# Substitutions in a nanobody designed against bacteriohemerythrin

The target was bacteriohemerythrin from Cohaesibacter.

Target sequence: MTLIEWEEGRHLVGVDEMDSVHQEFTLIVNRLGETQDPSIFKSLFIQLLEHTQEHFALEDQLMEETGFRGFEDHREEHERVLKQMNYINEKVQAGNLDFGRAFVEDLPRWFDLHADTMDNALAVHLKAAPEADSFAV

Starting nanobody (VHH), numbered sequentially along the chain: EVQLVESGGGLVQPGGSLTLSCAASGFTVSDYVMAWYRQAPGKKRELVAGVFLRDSLAYMDSVKGRFTISRDNAKNSVYLQMNSLRAEDTAVYYCAAARGFSIVFDYWGQGTLVTVSS

Here is the predicted structure of the unmutated complex.
């Protein structure tokens, strides 16, 4: 099942690096929703976790480098999600896919909210600052 | 002002059934991940069953096929139907609620004791 239908008019925040990792996120999530094979699901869940770590590291770096005032709240949300993903991954790797599938089916709602709020605020900040424009590549 | 109130615990013989109820107030259960945890004497609290935001259900392996979690939005309540109970199911059962997308639970009930004994 396709869990996230990527729509440029809805999903883009307007910062190339952020938009790229968001698009990659949707591809991984959709593959997790489509696979019936437990071994493939386990492998893809690890891929999701690693991608999410890299995704959040990118955003945290952008926030820190540009002095984004929302940094602390945004970072706390990232830490909370990663703790949850790690806990779920333990269940998935031990063979209990129920919690993994339920978690993945909830991800689109979190992604839409997180992107529309926290990531959009970061993107607006990056685009508004003259120095941020020259360093945002 | 958020409250979770469990009920339905008690003493039951092995092979018996119980239905636990969790009445929520101060929030709408359909907007939360709702779960049942249990804690047996001398053991760590463990996640038993969950109903997620998209109504996906998940169970720990040892209760699959015996327990059923359900959510009743009209009564703002969550239930745990427990069948084929075993001595190892003896524990205090807790209802828990997590805001947004989380299984790090913000709100907990006081618990209800289930004892499975001959």
């Amino acid at each position: 099942m396709t869990l996230i239908e990527w729509e440029e008019g809805r999903h883009l925040v307007g910062v190339d690096e952020m938009d790229s990792v968001h698009q990659e996120f949707t591809l991984i999530v959709n593959r997790l929703g489509e696979t019936q094979d437990p071994s493939i699901f386990k492998s893809l869940f690890i891929q999701l976790l690693e991608h999410t770590q890299e995704h959040f590291a990118l955003e945290d770096q952008l926030m820190e480098e540009t002095g984004f005032r929302g940094f602390e709240d945004h970072r706390e949300e990232h830490e909370r999600v990663l703790k949850q993903m790690n806990y779920i991954n333990e269940k998935v790797q031990a063979g209990n896919l129920d919690f993994g599938r339920a978690f993945v089916e909830d991800l689109p709602r979190w992604f839409d909210l997180h992107a529309d709020t926290m990531d959009n605020a970061l993107a607006v900040h990056l685009k508004a600052a003259p120095e941020a424009d020259s360093f945002a590549v | 002002e958020v409250q979770l109130v469990e009920s339905g615990g008690g003493l039951v013989q092995p092979g018996g059934s119980l239905t636990l109820s969790c009445a929520a107030s101060g929030f709408t259960v359909s907007d939360y991940v709702m779960a049942w945890y249990r804690q047996a004497p001398g053991k760590k609290r463990e996640l038993v069953a969950g109903v997620f935001l998209r109504d996906s259900l998940a169970y720990m392996d040892s209760v699959k096929g015996r327990f059923t979690i359900s959510r009743d939005n009209a009564k703002n309540s969550v239930y745990l139907q427990m069948n084929s109970l075993r001595a190892e199911d003896t524990a205090v059962y807790y209802c828990a609620a997590a805001r947004g997308f989380s299984i790090v639970f913000d709100y907990w009930g006081q618990g209800t004791l289930v004892t499975v004994s001959s």

All structures were predicted, and every binding outcome was computed from them rather than measured.

Step 1. When I to Y at position 103 was applied, predicted binding weakened. In the starting design, this CDR3 isoleucine lay against target Q84, Y87 and I88 on one helix. The variant could not be placed reliably, perhaps because the larger, more polar tyrosine fitted that patch poorly.

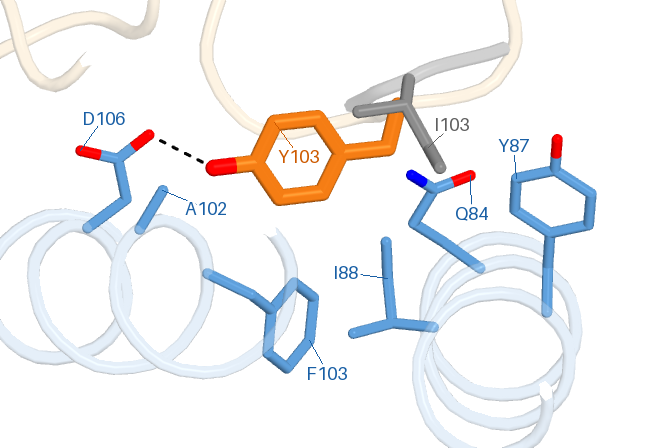
I to Y at position 103, with the old side chain gray, the new one orange and target residues, including Q84, Y87 and I88, blue. Here and below, any dashes link polar atoms that lie close in one sampled model; only those that persist from model to model count as bonds in the text.

Step 2. Binding was modelled for Y to F at position 59 with F to I at position 101, and the result was parity with the working design. Binder residue 59 kept its backbone hydrogen bond to target N96. In CDR3, I101 still touched target F103 and W110 but exchanged L107 for D106, while the loop gained backbone bonds to target Q84. These changes may have offset one another, and neither substitution was kept.

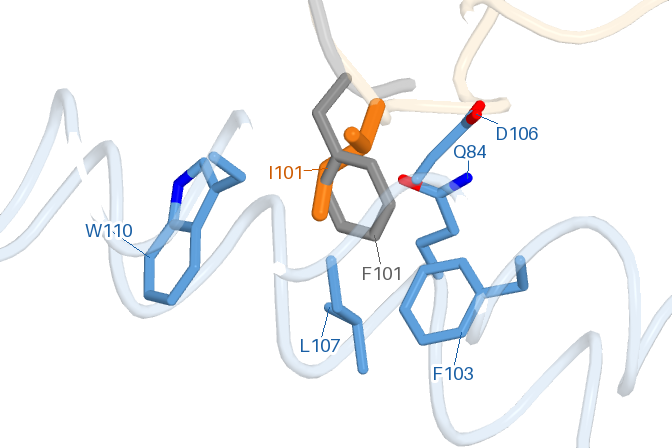
F to I at position 101, with target Q84, F103, D106, L107 and W110.

Step 3. For the binder carrying F to L at position 52 and S to Y at position 56, predicted association was disfavored relative to the working design. In CDR2, F52 had covered target F99, A102, F103 and D106, and S56 had hydrogen-bonded to target E105. No dependable pose emerged, and either lost aromatic packing or crowding by tyrosine could have been responsible.

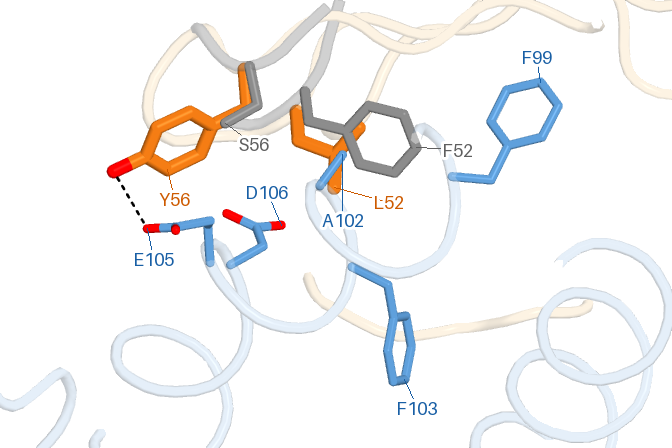
F to L at position 52 and S to Y at position 56, with target F99, A102, F103 and E105.

Step 4. As for S to Y at position 102, the binder was predicted to bind about as well as before. This CDR3 residue traded a hydrogen bond to target R80 for packing against target E77, apparently an even exchange. Serine was retained.

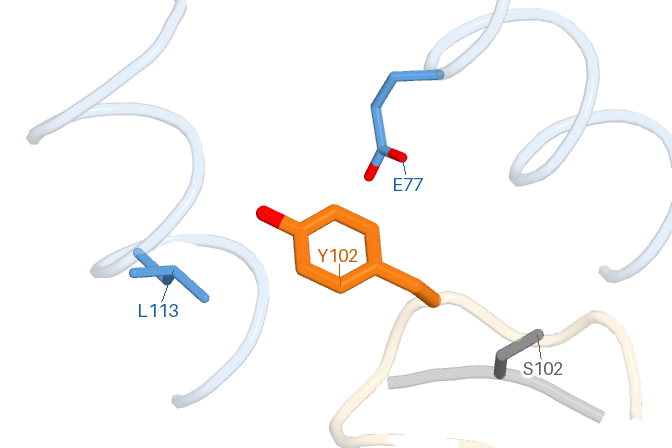
S to Y at position 102, with target E77 and L113 and the old binder overlaid on the new pose.

Step 5. With R to N at position 54, computed binding came out weaker than for the working design. In CDR2, R54 had made a backbone hydrogen bond to target D106 while lying near the like charge of target R109. Removing that repulsion might have helped, but the variant's placement was uncertain and the contacts did not explain the loss.

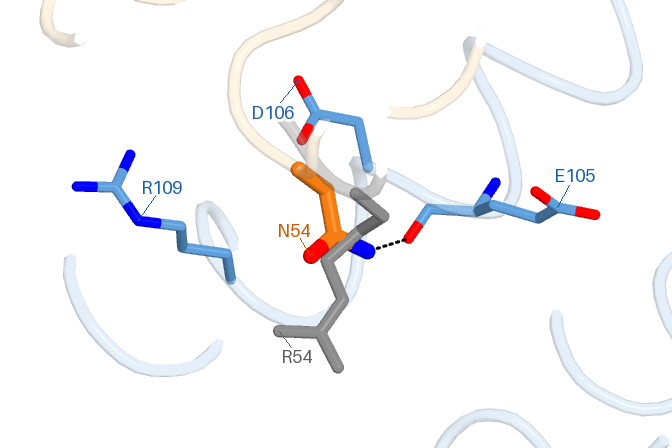
R to N at position 54, with target E105, D106 and R109.

Step 6. With A to H at position 58, the predicted affinity fell sharply. This small CDR2 alanine had rested against target D98 and F99. The variant had no reliable pose, plausibly because the space that held a methyl group could not take an imidazole ring.

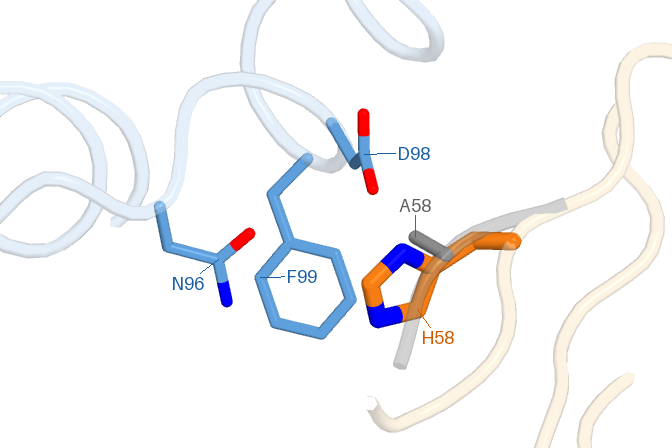
A to H at position 58, with target N96, D98 and F99.

Step 7. When Y to G at position 59 was applied, modelled binding weakened. Binder Y59 had bonded to target N96 through its backbone, which glycine could also do in principle, yet the complex became uncertain. Since phenylalanine had preserved that bond, a side chain here may have steadied the end of CDR2.

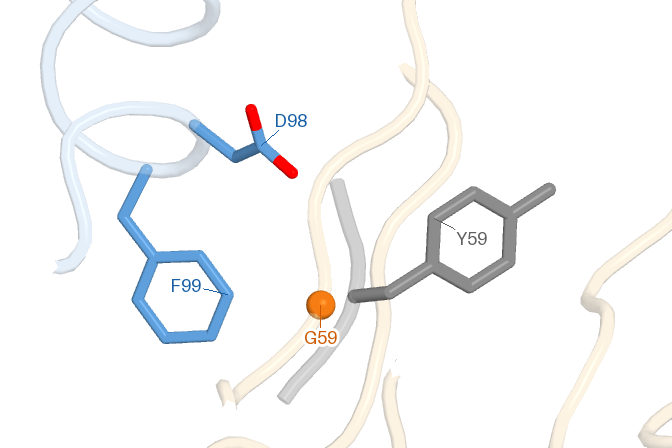
Y to G at position 59, with target D98 and F99.

Step 8. Binding was modelled for R to A at position 54 with D to G at position 55, and the result was a large gain. Binder A54 kept the backbone bond to target D106 without placing a positive charge near target R109, and residue 55 made no steady contact before or after. Binder Y59 gained a backbone bond to target D98, and framework M60 met target F99. Charge relief may have contributed, although asparagine in step 5 suggested it was not sufficient; alanine's small size or glycine's flexibility may also have let CDR2 settle. The substitutions were not separated, and both entered the working design.

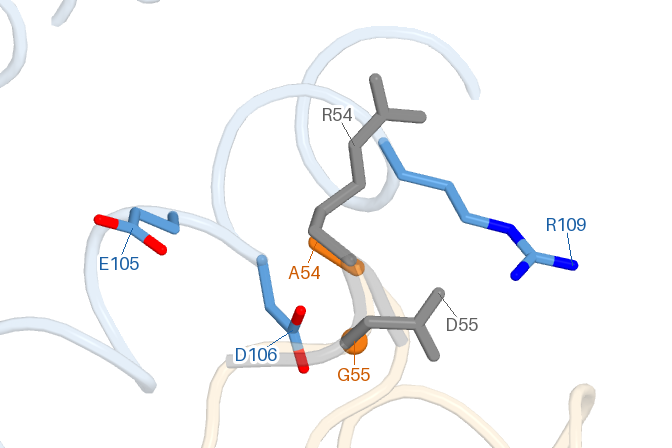
R to A at position 54 and D to G at position 55, with target E105, D106 and R109.

Step 9. For the binder carrying F to Y at position 101, predicted association was strongly disfavored. In the working design, F101 lay against target F103, D106, L107 and W110, with backbone bonds to target R80 and Q84. Tyrosine kept only W110 of these and shifted toward target E77 and L113, probably because its hydroxyl was costly to bury in a largely nonpolar site.

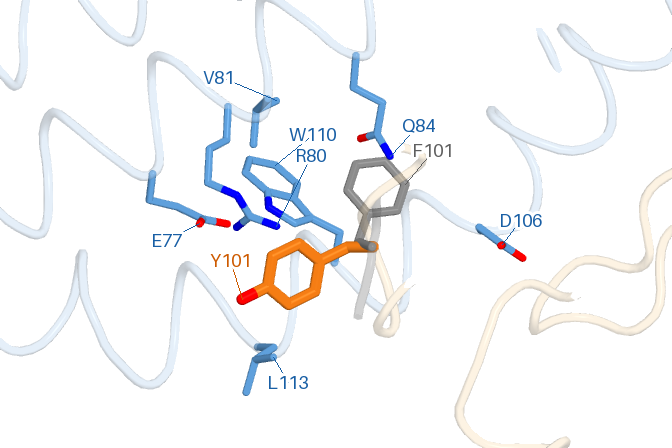
F to Y at position 101, with target E77, R80, Q84, W110 and L113.

Step 10. As for L to R at position 53, the binder ended up binding far worse in the prediction. This CDR2 leucine had leaned on target D106 and bonded to it through the backbone. The variant could not be positioned with confidence; repulsion from nearby target R109 was one possible cause.

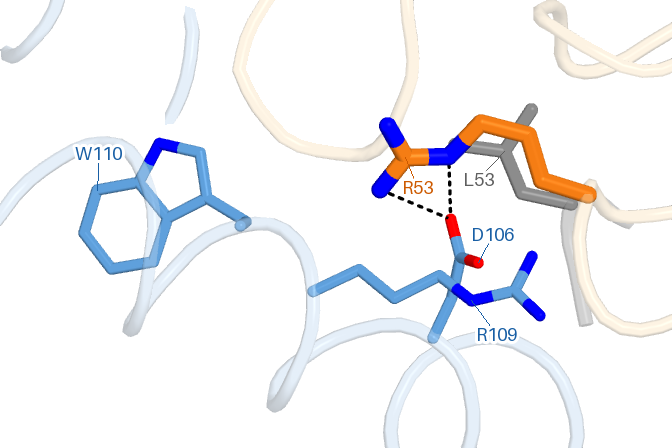
L to R at position 53, with target D106, R109 and W110.

Step 11. With A to L at position 58 and I to L at position 103, computed binding came out much weaker than for the working design. The pair added bulk against target D98 and F99 and moved a side-chain branch against target Q84, Y87 and I88, leaving no trustworthy pose. Crowding at position 58 would agree with step 6, but neither substitution was isolated.

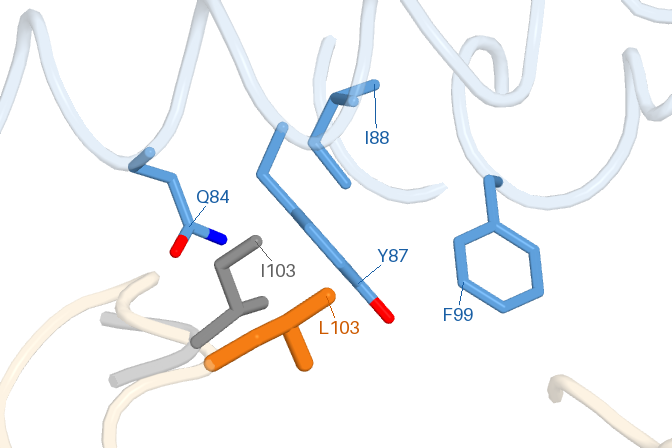
I to L at position 103, with target Q84, Y87, I88 and F99.

Step 12. With A to K at position 58, the expected affinity fell steeply. Lysine might have paired with target D98, which alanine had touched, but no convincing complex formed. Together with the histidine and leucine variants, this suggested that space mattered more than charge here.

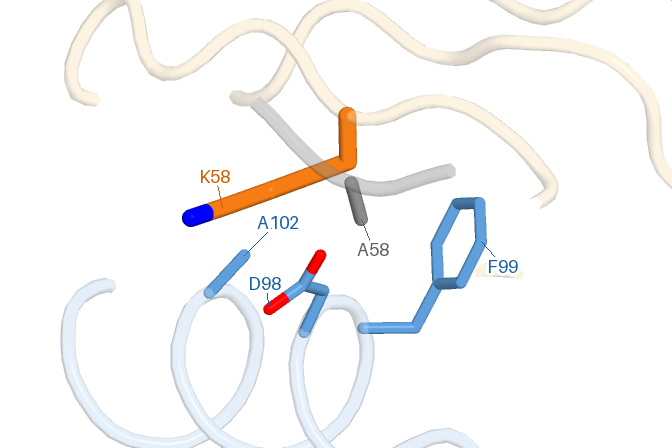
A to K at position 58, with target D98, F99 and A102.

Step 13. When F to G at position 101 was applied, predicted binding weakened. Glycine made no lasting contact, giving up the ring's packing against target F103, L107 and W110. The loss was smaller than with tyrosine, so an empty site may have cost less than a mismatched polar group.

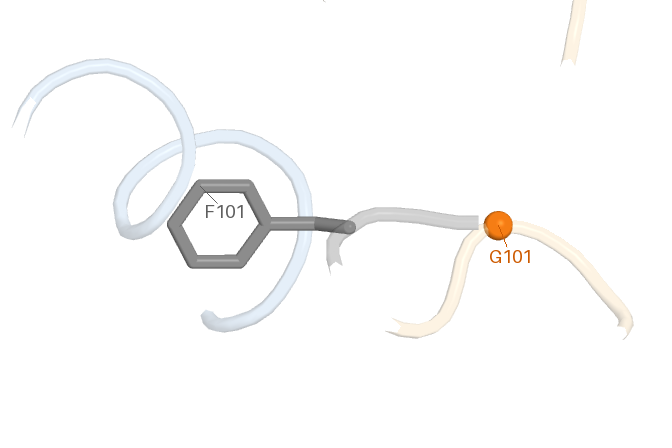
F to G at position 101, with the old binder overlaid on the new pose and no target residue near enough to draw.

Step 14. Binding was modelled for S to N at position 30 with Y to L at position 59, and the result was parity with the working design. Residue 30, in CDR1, had no steady target contact in either form. Binder L59 kept the backbone bonds to target N96 and D98, suggesting that an aromatic ring was unnecessary there. The pair was not carried forward.

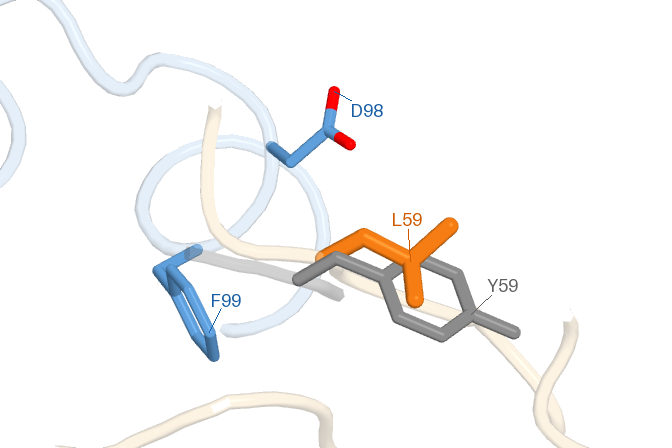
Y to L at position 59, with target D98 and F99.

Step 15. For the binder carrying R to W at position 99 and S to P at position 102, predicted association was heavily disfavored. Binder residue 99 never steadily engaged the target. Proline, lacking both a hydroxyl and an amide hydrogen, lost serine's bonds to target Q84 and instead touched target R80 and V81. Binder F101 also lost its bond to target R80, and binder I103 left target Y87. Either substitution could have distorted CDR3.

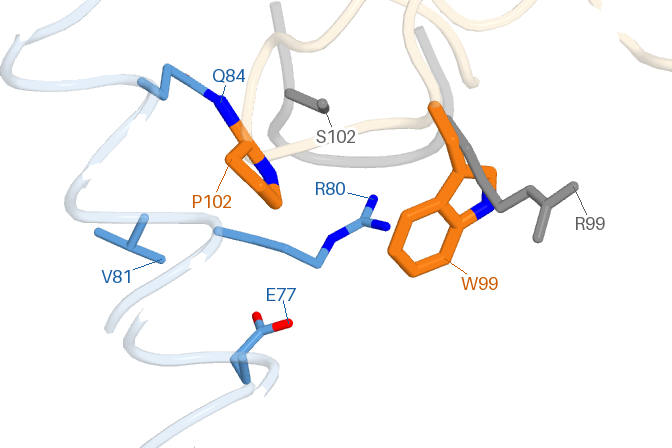
R to W at position 99 and S to P at position 102, with target R80, V81 and Q84.

Step 16. As for A to K at position 54, the binder was predicted to bind far worse. The backbone bond to target D106 survived, but binder Y59, M60 and F101 lost contacts with target D98, F99 and R80, respectively. A long, positive side chain near target R109 may have unsettled the interface. Because binder G55 was unchanged, the identity of residue 54 evidently mattered in itself.

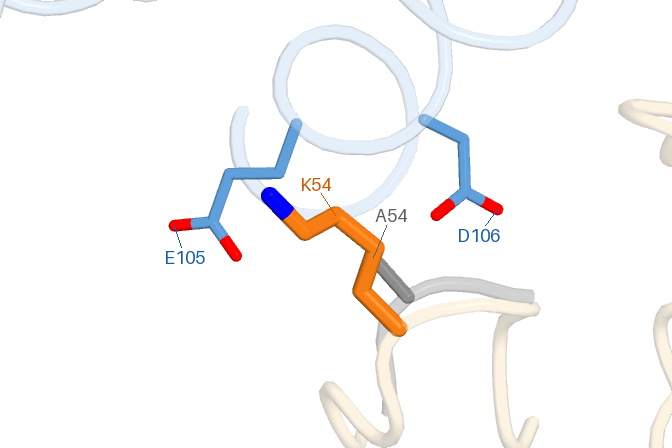
A to K at position 54, with target E105 and D106.

Step 17. With V to I at position 104, computed binding came out stronger than for the working design. This CDR3 valine had rested on target K83, whereas isoleucine only grazed target Q84, and binder S102 lost a hydrogen bond to Q84. The contacts did not account for the gain. The substitution was kept.

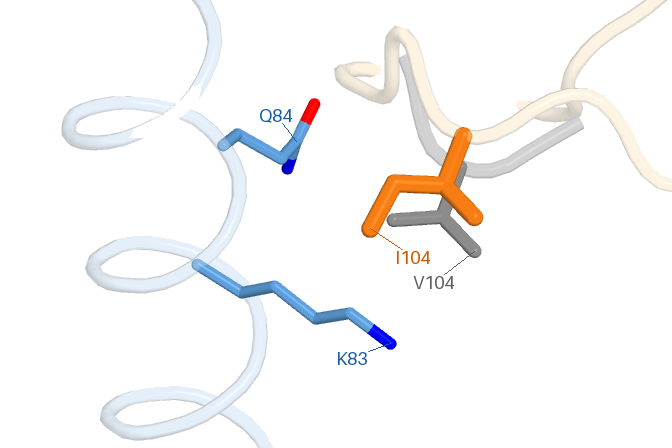
V to I at position 104, with target K83 and Q84.

The best design combined R to A at position 54, D to G at position 55 and V to I at position 104. It was predicted to bind far better than the start, with moderate confidence in the modelled interface.

Final sequence: EVQLVESGGGLVQPGGSLTLSCAASGFTVSDYVMAWYRQAPGKKRELVAGVFLAGSLAYMDSVKGRFTISRDNAKNSVYLQMNSLRAEDTAVYYCAAARGFSIIFDYWGQGTLVTVSS

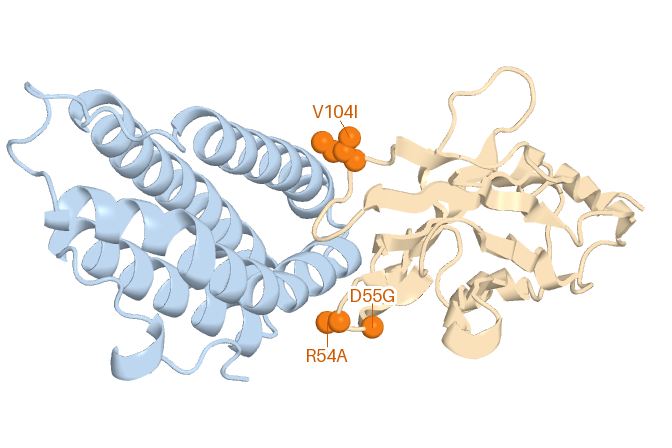
The final complex, with the target pale blue, the binder pale orange and side chains that differ from the start as orange spheres.

Overall, the predictions favored hydrophobic side chains against the target's helices: binder F52 on target F99, A102 and F103, binder F101 on target F103, L107 and W110, and binder I103 on target Y87 and I88. Backbone hydrogen bonds tied binder residues 53 and 54 to target D106, residue 59 to target N96 and D98, and CDR3 to target R80 and Q84. Binder S56 bonded to target E105, while framework L47 and M60 covered target F99 and framework K64 formed a salt bridge with target D98.

In the binder, the predictions preferred alanine at 58, alanine at 54 alongside glycine at 55, and isoleucine at 104. Within paired substitutions, they tolerated phenylalanine or leucine at 59 and isoleucine at 101. They disfavored positive charge at 53 or 54, asparagine at 54, larger residues at 58, glycine at 59 or 101, and tyrosine at 101 or 103, as well as leucine at 52 with tyrosine at 56, and tryptophan at 99 with proline at 102.